Scientist: The target is a putative pterin-4-alpha-carbinolamine dehydratase: MEKHSAEKALMLMGSLNPNWRLNESATQITRRFEFADYHRTMAFVNAAAWVAHCEDHHPMMTHNYNYCEVSFWTHAIGGLSDNDFICAAKIDQVFDQQIPAEGVACAVA

The starting nanobody, numbered sequentially along its chain, is: QVQLVESGGGVVQPGRSLRLSCAASGFTISKDDMGWYRQAPGKQRELVASIFELKGLTNYADSVKGRFTISRDNSKNTMYLQMNSLKPEDTAVYYCAKIDVNEDGILIFYWGQGTQVTVSS

Predicted complex (target, then binder):
Amino acid sequence: MEKHSAEKALMLMGSLNPNWRLNESATQITRRFEFADYHRTMAFVNAAAWVAHCEDHHPMMTHNYNYCEVSFWTHAIGGLSDNDFICAAKIDQVFDQQIPAEGVACAVA
Amino acid sequence: QVQLVESGGGVVQPGRSLRLSCAASGFTISKDDMGWYRQAPGKQRELVASIFELKGLTNYADSVKGRFTISRDNSKNTMYLQMNSLKPEDTAVYYCAKIDVNEDGILIFYWGQGTQVTVSS
């Protein structure tokens, strides 16, 4: 897997929801999701965990009563890979379009 | 040798549709990032839509979201821009682009010759 340059990463950000932020070194993307209550927050956290499981690529997630902050990077390369953007796009679909986790298909082994 | 040939431009009334085509040769479009750009008289060239090699992810300029659709037909090595609900402000020369990243991480653009789209009442 290859690490994206800053210019390439910035270009790929255009395919994601505008609330994703690229850090200064272009090595990590982050989006904060806000909710009315804990129930809705945890429903999202579980859906995001399912996306991570299906893609075999896991974000950093920090959540509390009414928010979840999701960060992607690829530790092995110290930066952003294709997988970071694929997963971010799928999480956008879960949140922005309210697609149930079952709508994110996993390959059956 | 990379070659990009745009077609499908023309003069249309507001509210109508056009489909632009970009026939590519010298490379396989599914293996590269591609885009449509436009330049109106006296203005800078601006992004309209892009389609990435990565899983076909797309990006659209805010001014065209919901009206324009970028796509590609890999069997014909051709990229398309479906332009619906055209407005006078969409009047421009439209360019097809192949977008590479060089070894220094810098974007390198290969451009077609352009096709004129004119939207007038």
């Amino acid at each position: 897997m290859e690490k994206h340059s800053a210019e390439k990463a910035l270009m790929l950000m255009g395919s994601l929801n505008p609330n994703w932020r690229l850090n200064e070194s272009a090595t990590q993307i982050t989006r904060r999701f806000e909710f009315a209550d804990y129930h809705r927050t945890m429903a999202f956290v579980n859906a995001a965990a399912w996306v991570a499981h299906c893609e075999d690529h896991h974000p950093m997630m920090t959540h509390n009563y009414n928010y979840c902050e999701v960060s992607f990077w690829t530790h092995a390369i110290g930066g952003l890979s294709d997988n970071d953007f694929i997963c971010a796009a799928k999480i956008d679909q879960v949140f922005d379009q309210q697609i149930p986790a079952e709508g994110v298909a996993c390959a059956v082994a | 040798q990379v070659q990009l040939v745009e077609s499908g431009g023309g003069v249309v009334q507001p509210g109508r549709s056009l489909r632009l085509s970009c026939a590519a040769s010298g490379f396989t479009i599914s293996k590269d990032d591609m885009g449509w750009y436009r330049q109106a008289p006296g203005k800078q060239r601006e992004l309209v839509a892009s389609i990435f090699e990565l899983k076909g992810l797309t990006n659209y300029a805010d001014s065209v979201k919901g009206r324009f659709t970028i796509s590609r037909d890999n069997s014909k090595n051709t990229m398309y821009l479906q332009m619906n609900s055209l407005k006078p402000e969409d009047t421009a020369v439209y360019y097809c682009a192949k977008i590479d990243v060089n070894e220094d991480g810098i974007l390198i653009f290969y451009w077609g010759q352009g096709t004129q789209v004119t939207v007038s009442s």

Colleague: All structures and binding outcomes here are computed rather than measured, so they may be mistaken.

Scientist: The first step is L107K in CDR3. The binder's Leu107 touches target Glu7 and Met11, with a backbone hydrogen bond to Glu7. Claim: the variant binds better. Agree or disagree?

Colleague: Disagree; it's predicted to bind far worse, with no reliable placement on the target. A charged lysine probably suits Met11 poorly. The starting design remains the current lead.

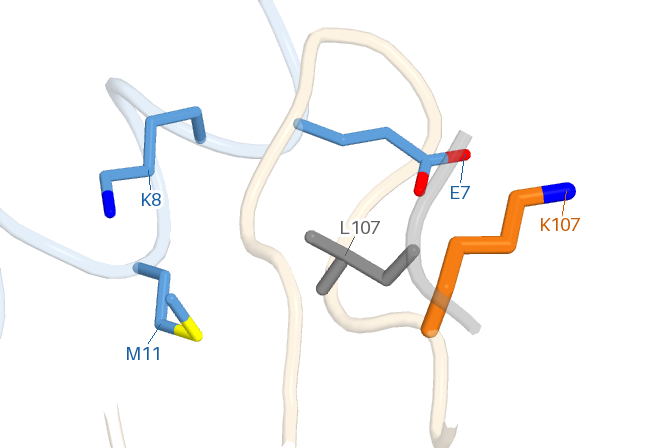
L107K overlaid on the earlier pose, with the old side chain gray, the new one orange, and target Glu7, Lys8 and Met11 blue. Each close-up shows one of several predicted models, with close polar atoms joined by dashes; the text follows the consensus of the predictions, so the two can differ.

Scientist: In CDR2, Leu57 rests against target Ser15. What's the binding verdict on L57F?

Colleague: Favorable: stronger predicted binding. The pose shifts, and Phe57 reaches target Phe85, Ile86 and Ala89 as well as Ser15. The larger ring appears to fill a hydrophobic patch. This becomes the current lead.

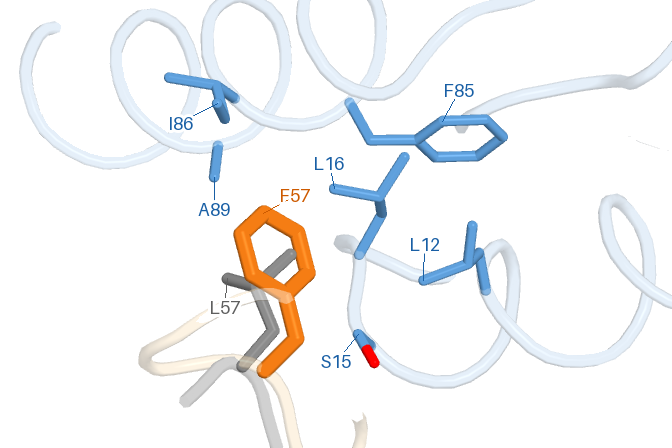
L57F with target Ser15, Phe85, Ile86 and Ala89.

Scientist: F57Y+V101T changes that ring and CDR3's Val101, which only grazes target Ser5 and Lys8. Briefly, its effect on binding?

Colleague: Impairs it severely in the prediction, leaving no dependable pose. Both substitutions add a hydroxyl, which may be costly to bury, but neither is isolated. The pair is dropped.

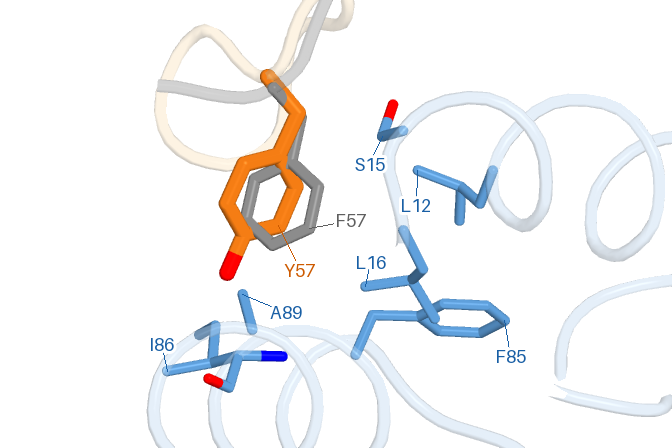
F57Y overlaid on the earlier pose, near target Leu12, Phe85 and Ile86.

Scientist: Binder Leu54, in CDR2, contacts target Asp82 and Ile86, while Ile106, in CDR3, contacts target Glu7. Suppose I claim L54Y+I106V beats the current lead?

Colleague: I disagree; modelled binding is far weaker and the placement uncertain. Tyrosine might crowd the site, or valine might lose contact with Glu7. Neither is kept.

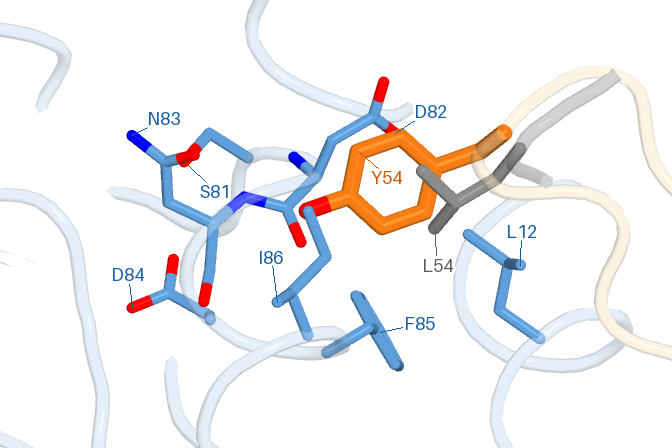
L54Y overlaid on the earlier pose, near target Asp82, Phe85 and Ile86.

Scientist: In CDR2, Phe52 lies against target Met11 and Leu12, and Asn59 against target Gly14. What's the verdict on F52L+N59Q?

Colleague: Favorable: computed binding is stronger. Leu52 and Gln59 keep those partners, while binder Leu54 gains target Leu12, and binder Phe57 gains target Leu12 and Leu16. The loop seems to settle more snugly, though either substitution could be responsible. Both join Phe57 in the current lead.

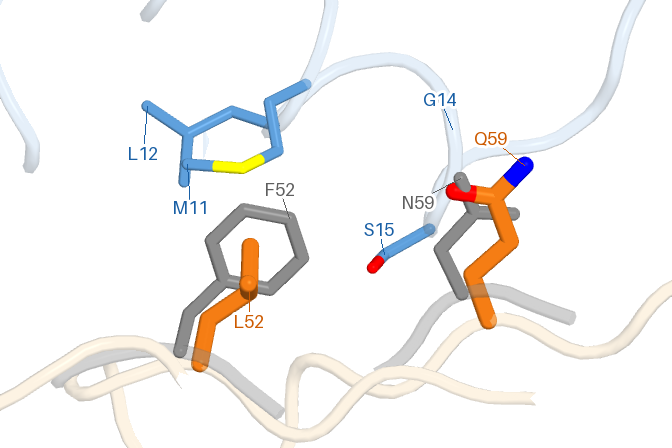
F52L+N59Q with target Met11, Leu12, Gly14 and Ser15.

Scientist: Binder Phe57 now touches target Leu12, Ser15, Leu16, Phe85, Ile86 and Ala89. Briefly: F57V and binding?

Colleague: It's predicted to impair it greatly, and no clear pose emerges. Valine is hydrophobic but probably too short to span this patch. Phe57 stays.

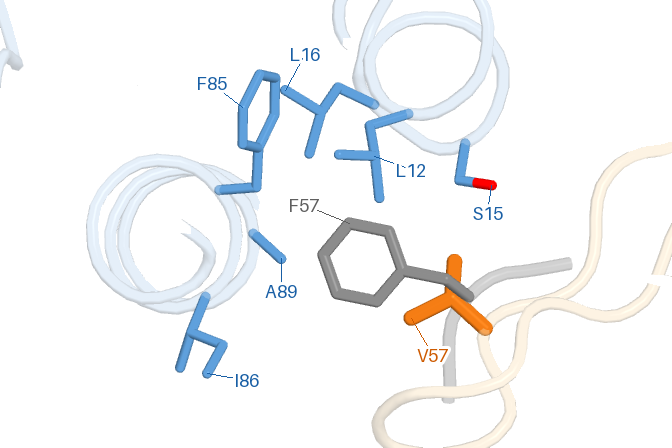
F57V overlaid on the earlier pose, near target Leu12, Leu16 and Phe85.

Scientist: CDR1's Asp33 forms a salt bridge with target Lys8 and touches Met11. Claim: D33K improves on the current lead. Agree?

Colleague: No; expected binding is far worse, without a trustworthy pose. Reversing the charge likely turns attraction to Lys8 into repulsion, so Asp33 is retained.

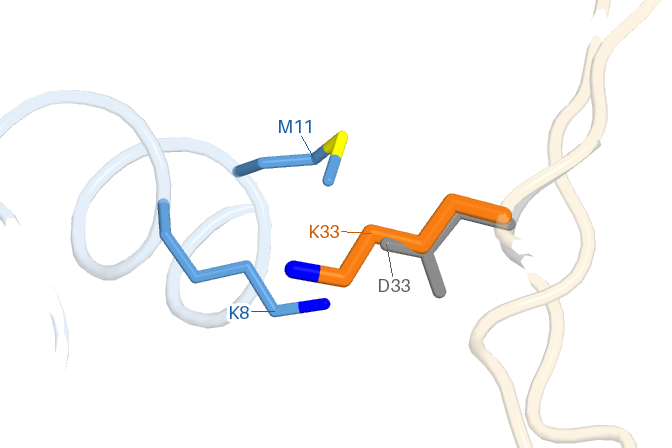
D33K overlaid on the earlier pose, near target Lys8 and Met11.

Scientist: What's the verdict on F57S, replacing the binder's ring between target Leu12 and Phe85?

Colleague: Unfavorable: much weaker predicted binding, with the placement unresolved. Small, polar serine would presumably leave the hydrophobic patch uncovered. The current lead stands.

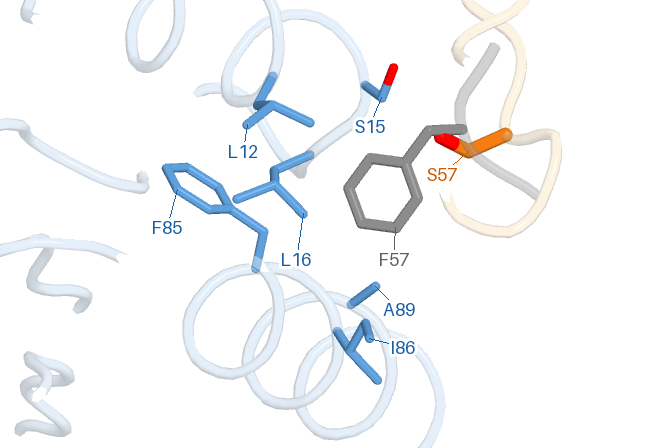
F57S overlaid on the earlier pose, near target Leu12, Phe85 and Ala89.

Scientist: Binder Leu54 touches target Leu12, Asp82 and Ile86, and binder Val101 now leans on target Lys8. In short, L54V+V101D and binding?

Colleague: Impairs it sharply, as modelled, so both are discarded. An aspartate near Lys8 might look attractive, but no credible pose supports a salt bridge. Lost nonpolar contact at either position could explain the result.

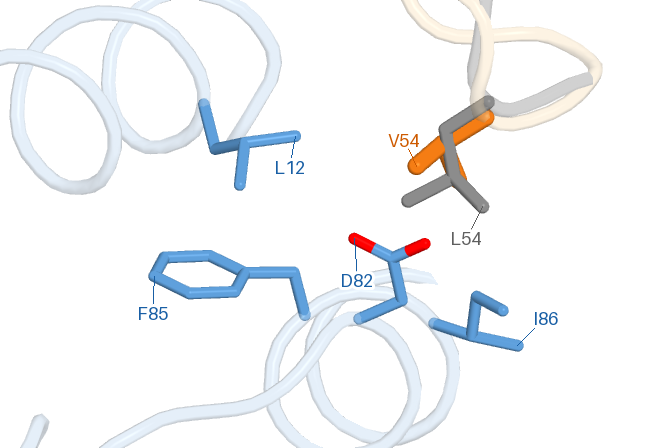
L54V with target Leu12, Asp82, Phe85 and Ile86.

Scientist: F57S+I106W alters the binder's contacts with the target's Phe85 patch and Glu7, respectively. Would you agree it binds better than the current lead?

Colleague: I wouldn't; it's computed to bind far worse and has no settled pose. F57S alone already does that, so Trp106 offers no evident rescue, and its own effect is unknown.

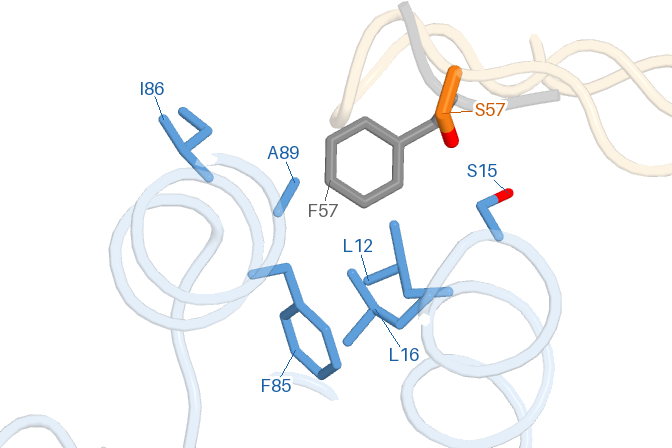
F57S overlaid on the earlier pose, near target Leu16, Phe85 and Ile86.

Scientist: CDR3's Ile99 sits against target Met11. What's the binding verdict on I99V?

Colleague: Unfavorable: far weaker in the prediction, with no reliable contacts to inspect. Valine is only one carbon smaller, which suggests that reaching Met11 takes isoleucine's full length. Ile99 stays.

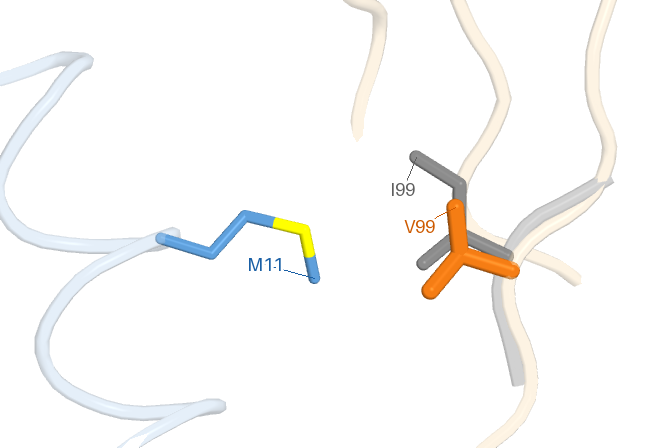
I99V overlaid on the earlier pose, near target Met11.

Scientist: Binder Leu52 meets target Met11 and Leu12, and binder Val101 meets target Lys8. Briefly: L52F+V101Y?

Colleague: It badly impairs modelled binding and leaves the pose in doubt. Restoring Phe52 might undo the closer CDR2 fit, or tyrosine might be too bulky beside Lys8. Neither carries forward.

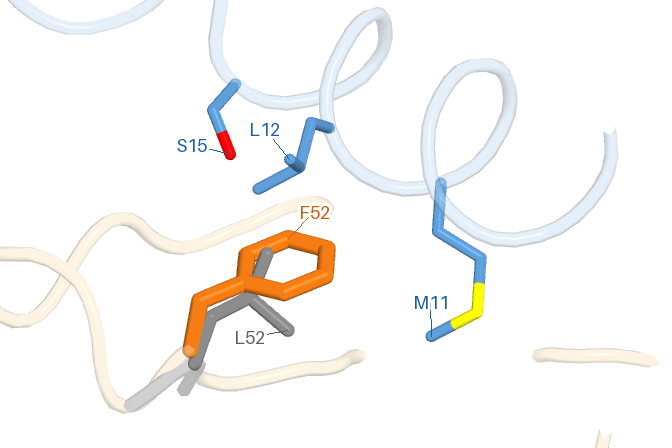
L52F with target Met11, Leu12 and Ser15.

Scientist: D33N+L52F pairs that same reversal beside target Met11 and Leu12 with a change to the binder's salt-bridge partner for target Lys8. Claim: it's a better binder than the current lead.

Colleague: Disagree; predicted binding is far worse, with no convincing placement. Neutral asparagine cannot form the salt bridge, a plausible cause, although Phe52 may contribute.

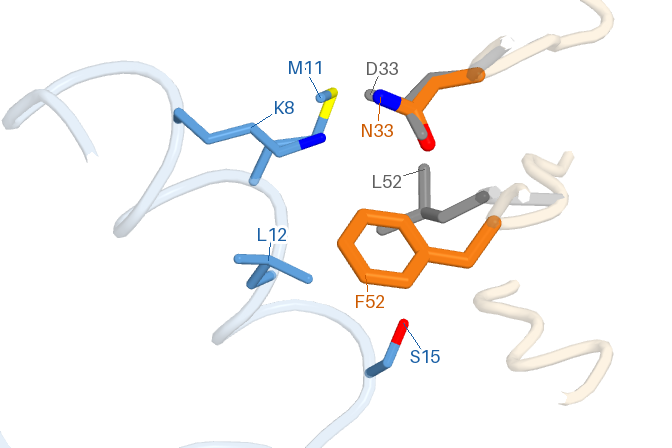
D33N+L52F overlaid on the earlier pose, near target Lys8, Met11 and Leu12.

Scientist: Thr58 in CDR2 and Gly105 in CDR3 make backbone hydrogen bonds to target Ser15 and Ser5, respectively. Your verdict on T58S+G105Y?

Colleague: Unfavorable: much weaker computed binding and an uncertain pose. Replacing glycine with tyrosine could distort the loop or crowd the target, but that effect can't be separated from T58S. Both are set aside.

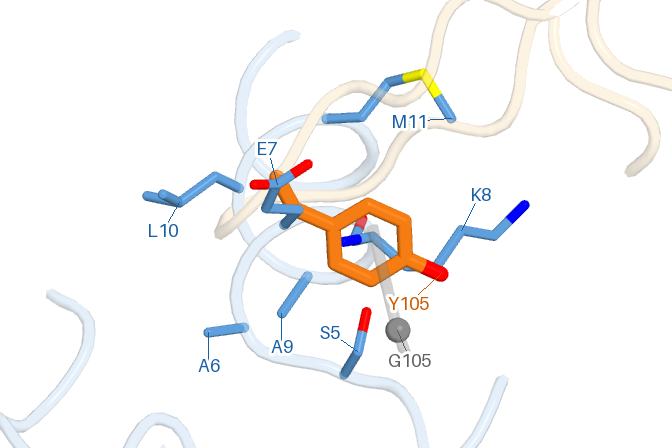
G105Y overlaid on the earlier pose, near target Ser5, Glu7 and Lys8.

Scientist: Briefly, what does V101A alone do, where the binder's valine touches target Lys8?

Colleague: It's expected to impair binding heavily, and the complex is poorly defined. Valine probably covers the hydrocarbon part of Lys8 in a way alanine cannot. Val101 stays, and its loss may also matter in the paired substitutions.

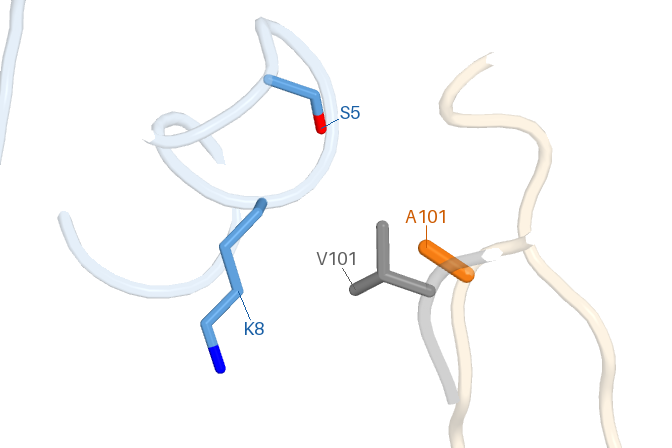
V101A overlaid on the earlier pose, near target Ser5 and Lys8.

Scientist: Binder Gln59 lies over target Gly14. Claim: Q59T binds better than the current lead. Agree or disagree?

Colleague: Disagree; it's modelled as far worse, with no secure placement. Asparagine and glutamine both reach Gly14, so perhaps threonine's short, branched shape fits poorly. The contacts alone don't explain so large a loss.

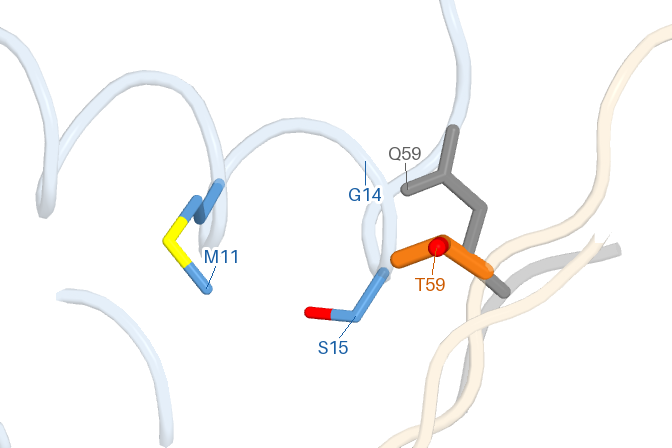
Q59T with target Met11, Gly14 and Ser15.

Scientist: Binder Asp33 pairs with target Lys8 and touches Met11, while binder Val101 also contacts Lys8. What's the verdict on D33W+V101S?

Colleague: Unfavorable: far weaker predicted binding, without a dependable pose. Lys8 would lose both its charge partner and a nonpolar neighbor, and either loss might suffice. The current lead is unchanged.

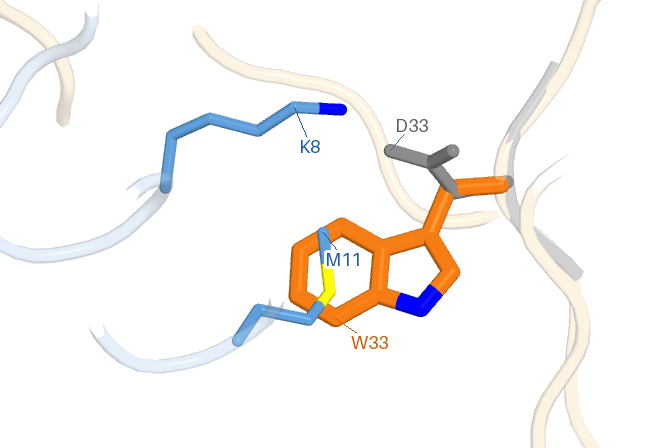
D33W overlaid on the earlier pose, near target Lys8 and Met11.

Scientist: Which design comes out best overall?

Colleague: The one carrying F52L+L57F+N59Q, which has a confidently modelled interface and is predicted to bind far better than the start: QVQLVESGGGVVQPGRSLRLSCAASGFTISKDDMGWYRQAPGKQRELVASILELKGFTQYADSVKGRFTISRDNSKNTMYLQMNSLKPEDTAVYYCAKIDVNEDGILIFYWGQGTQVTVSS

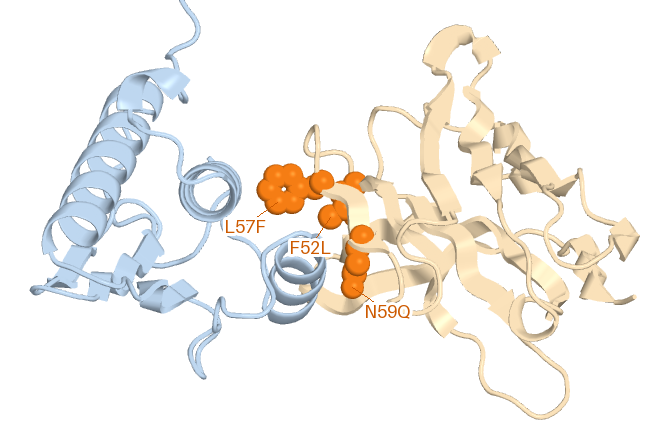
The final complex, with the target pale blue, the binder pale orange, and the side chains changed by F52L+L57F+N59Q as orange spheres.

Scientist: So what does this target want from a binder?

Colleague: The predictions favor a closely fitted, hydrophobic CDR2. Phe57 spans the target patch of Leu12, Leu16, Phe85, Ile86 and Ala89, doing better than leucine and far better than valine or serine. Binder Leu52 and Leu54 cover target Met11, Leu12 and Ile86 between them, and binder Gln59 rests on target Gly14, with the gain from Leu52 and Gln59 shown only as a pair.

Elsewhere, they favor acidic Asp33 and nonpolar Val101 around the target's Lys8, and aliphatic Ile99 and Leu107 against its Met11. Binder Ile106 touches target Glu7, while binder Thr58, Gly105 and Leu107 supply backbone hydrogen bonds.

They argue against positive charge at binder positions 33 and 107, and against trimming side chains at 57, 99 or 101, or using threonine at 59. Added bulk at 33, 54, 101, 105 or 106 also fares poorly, but only paired substitutions support that warning.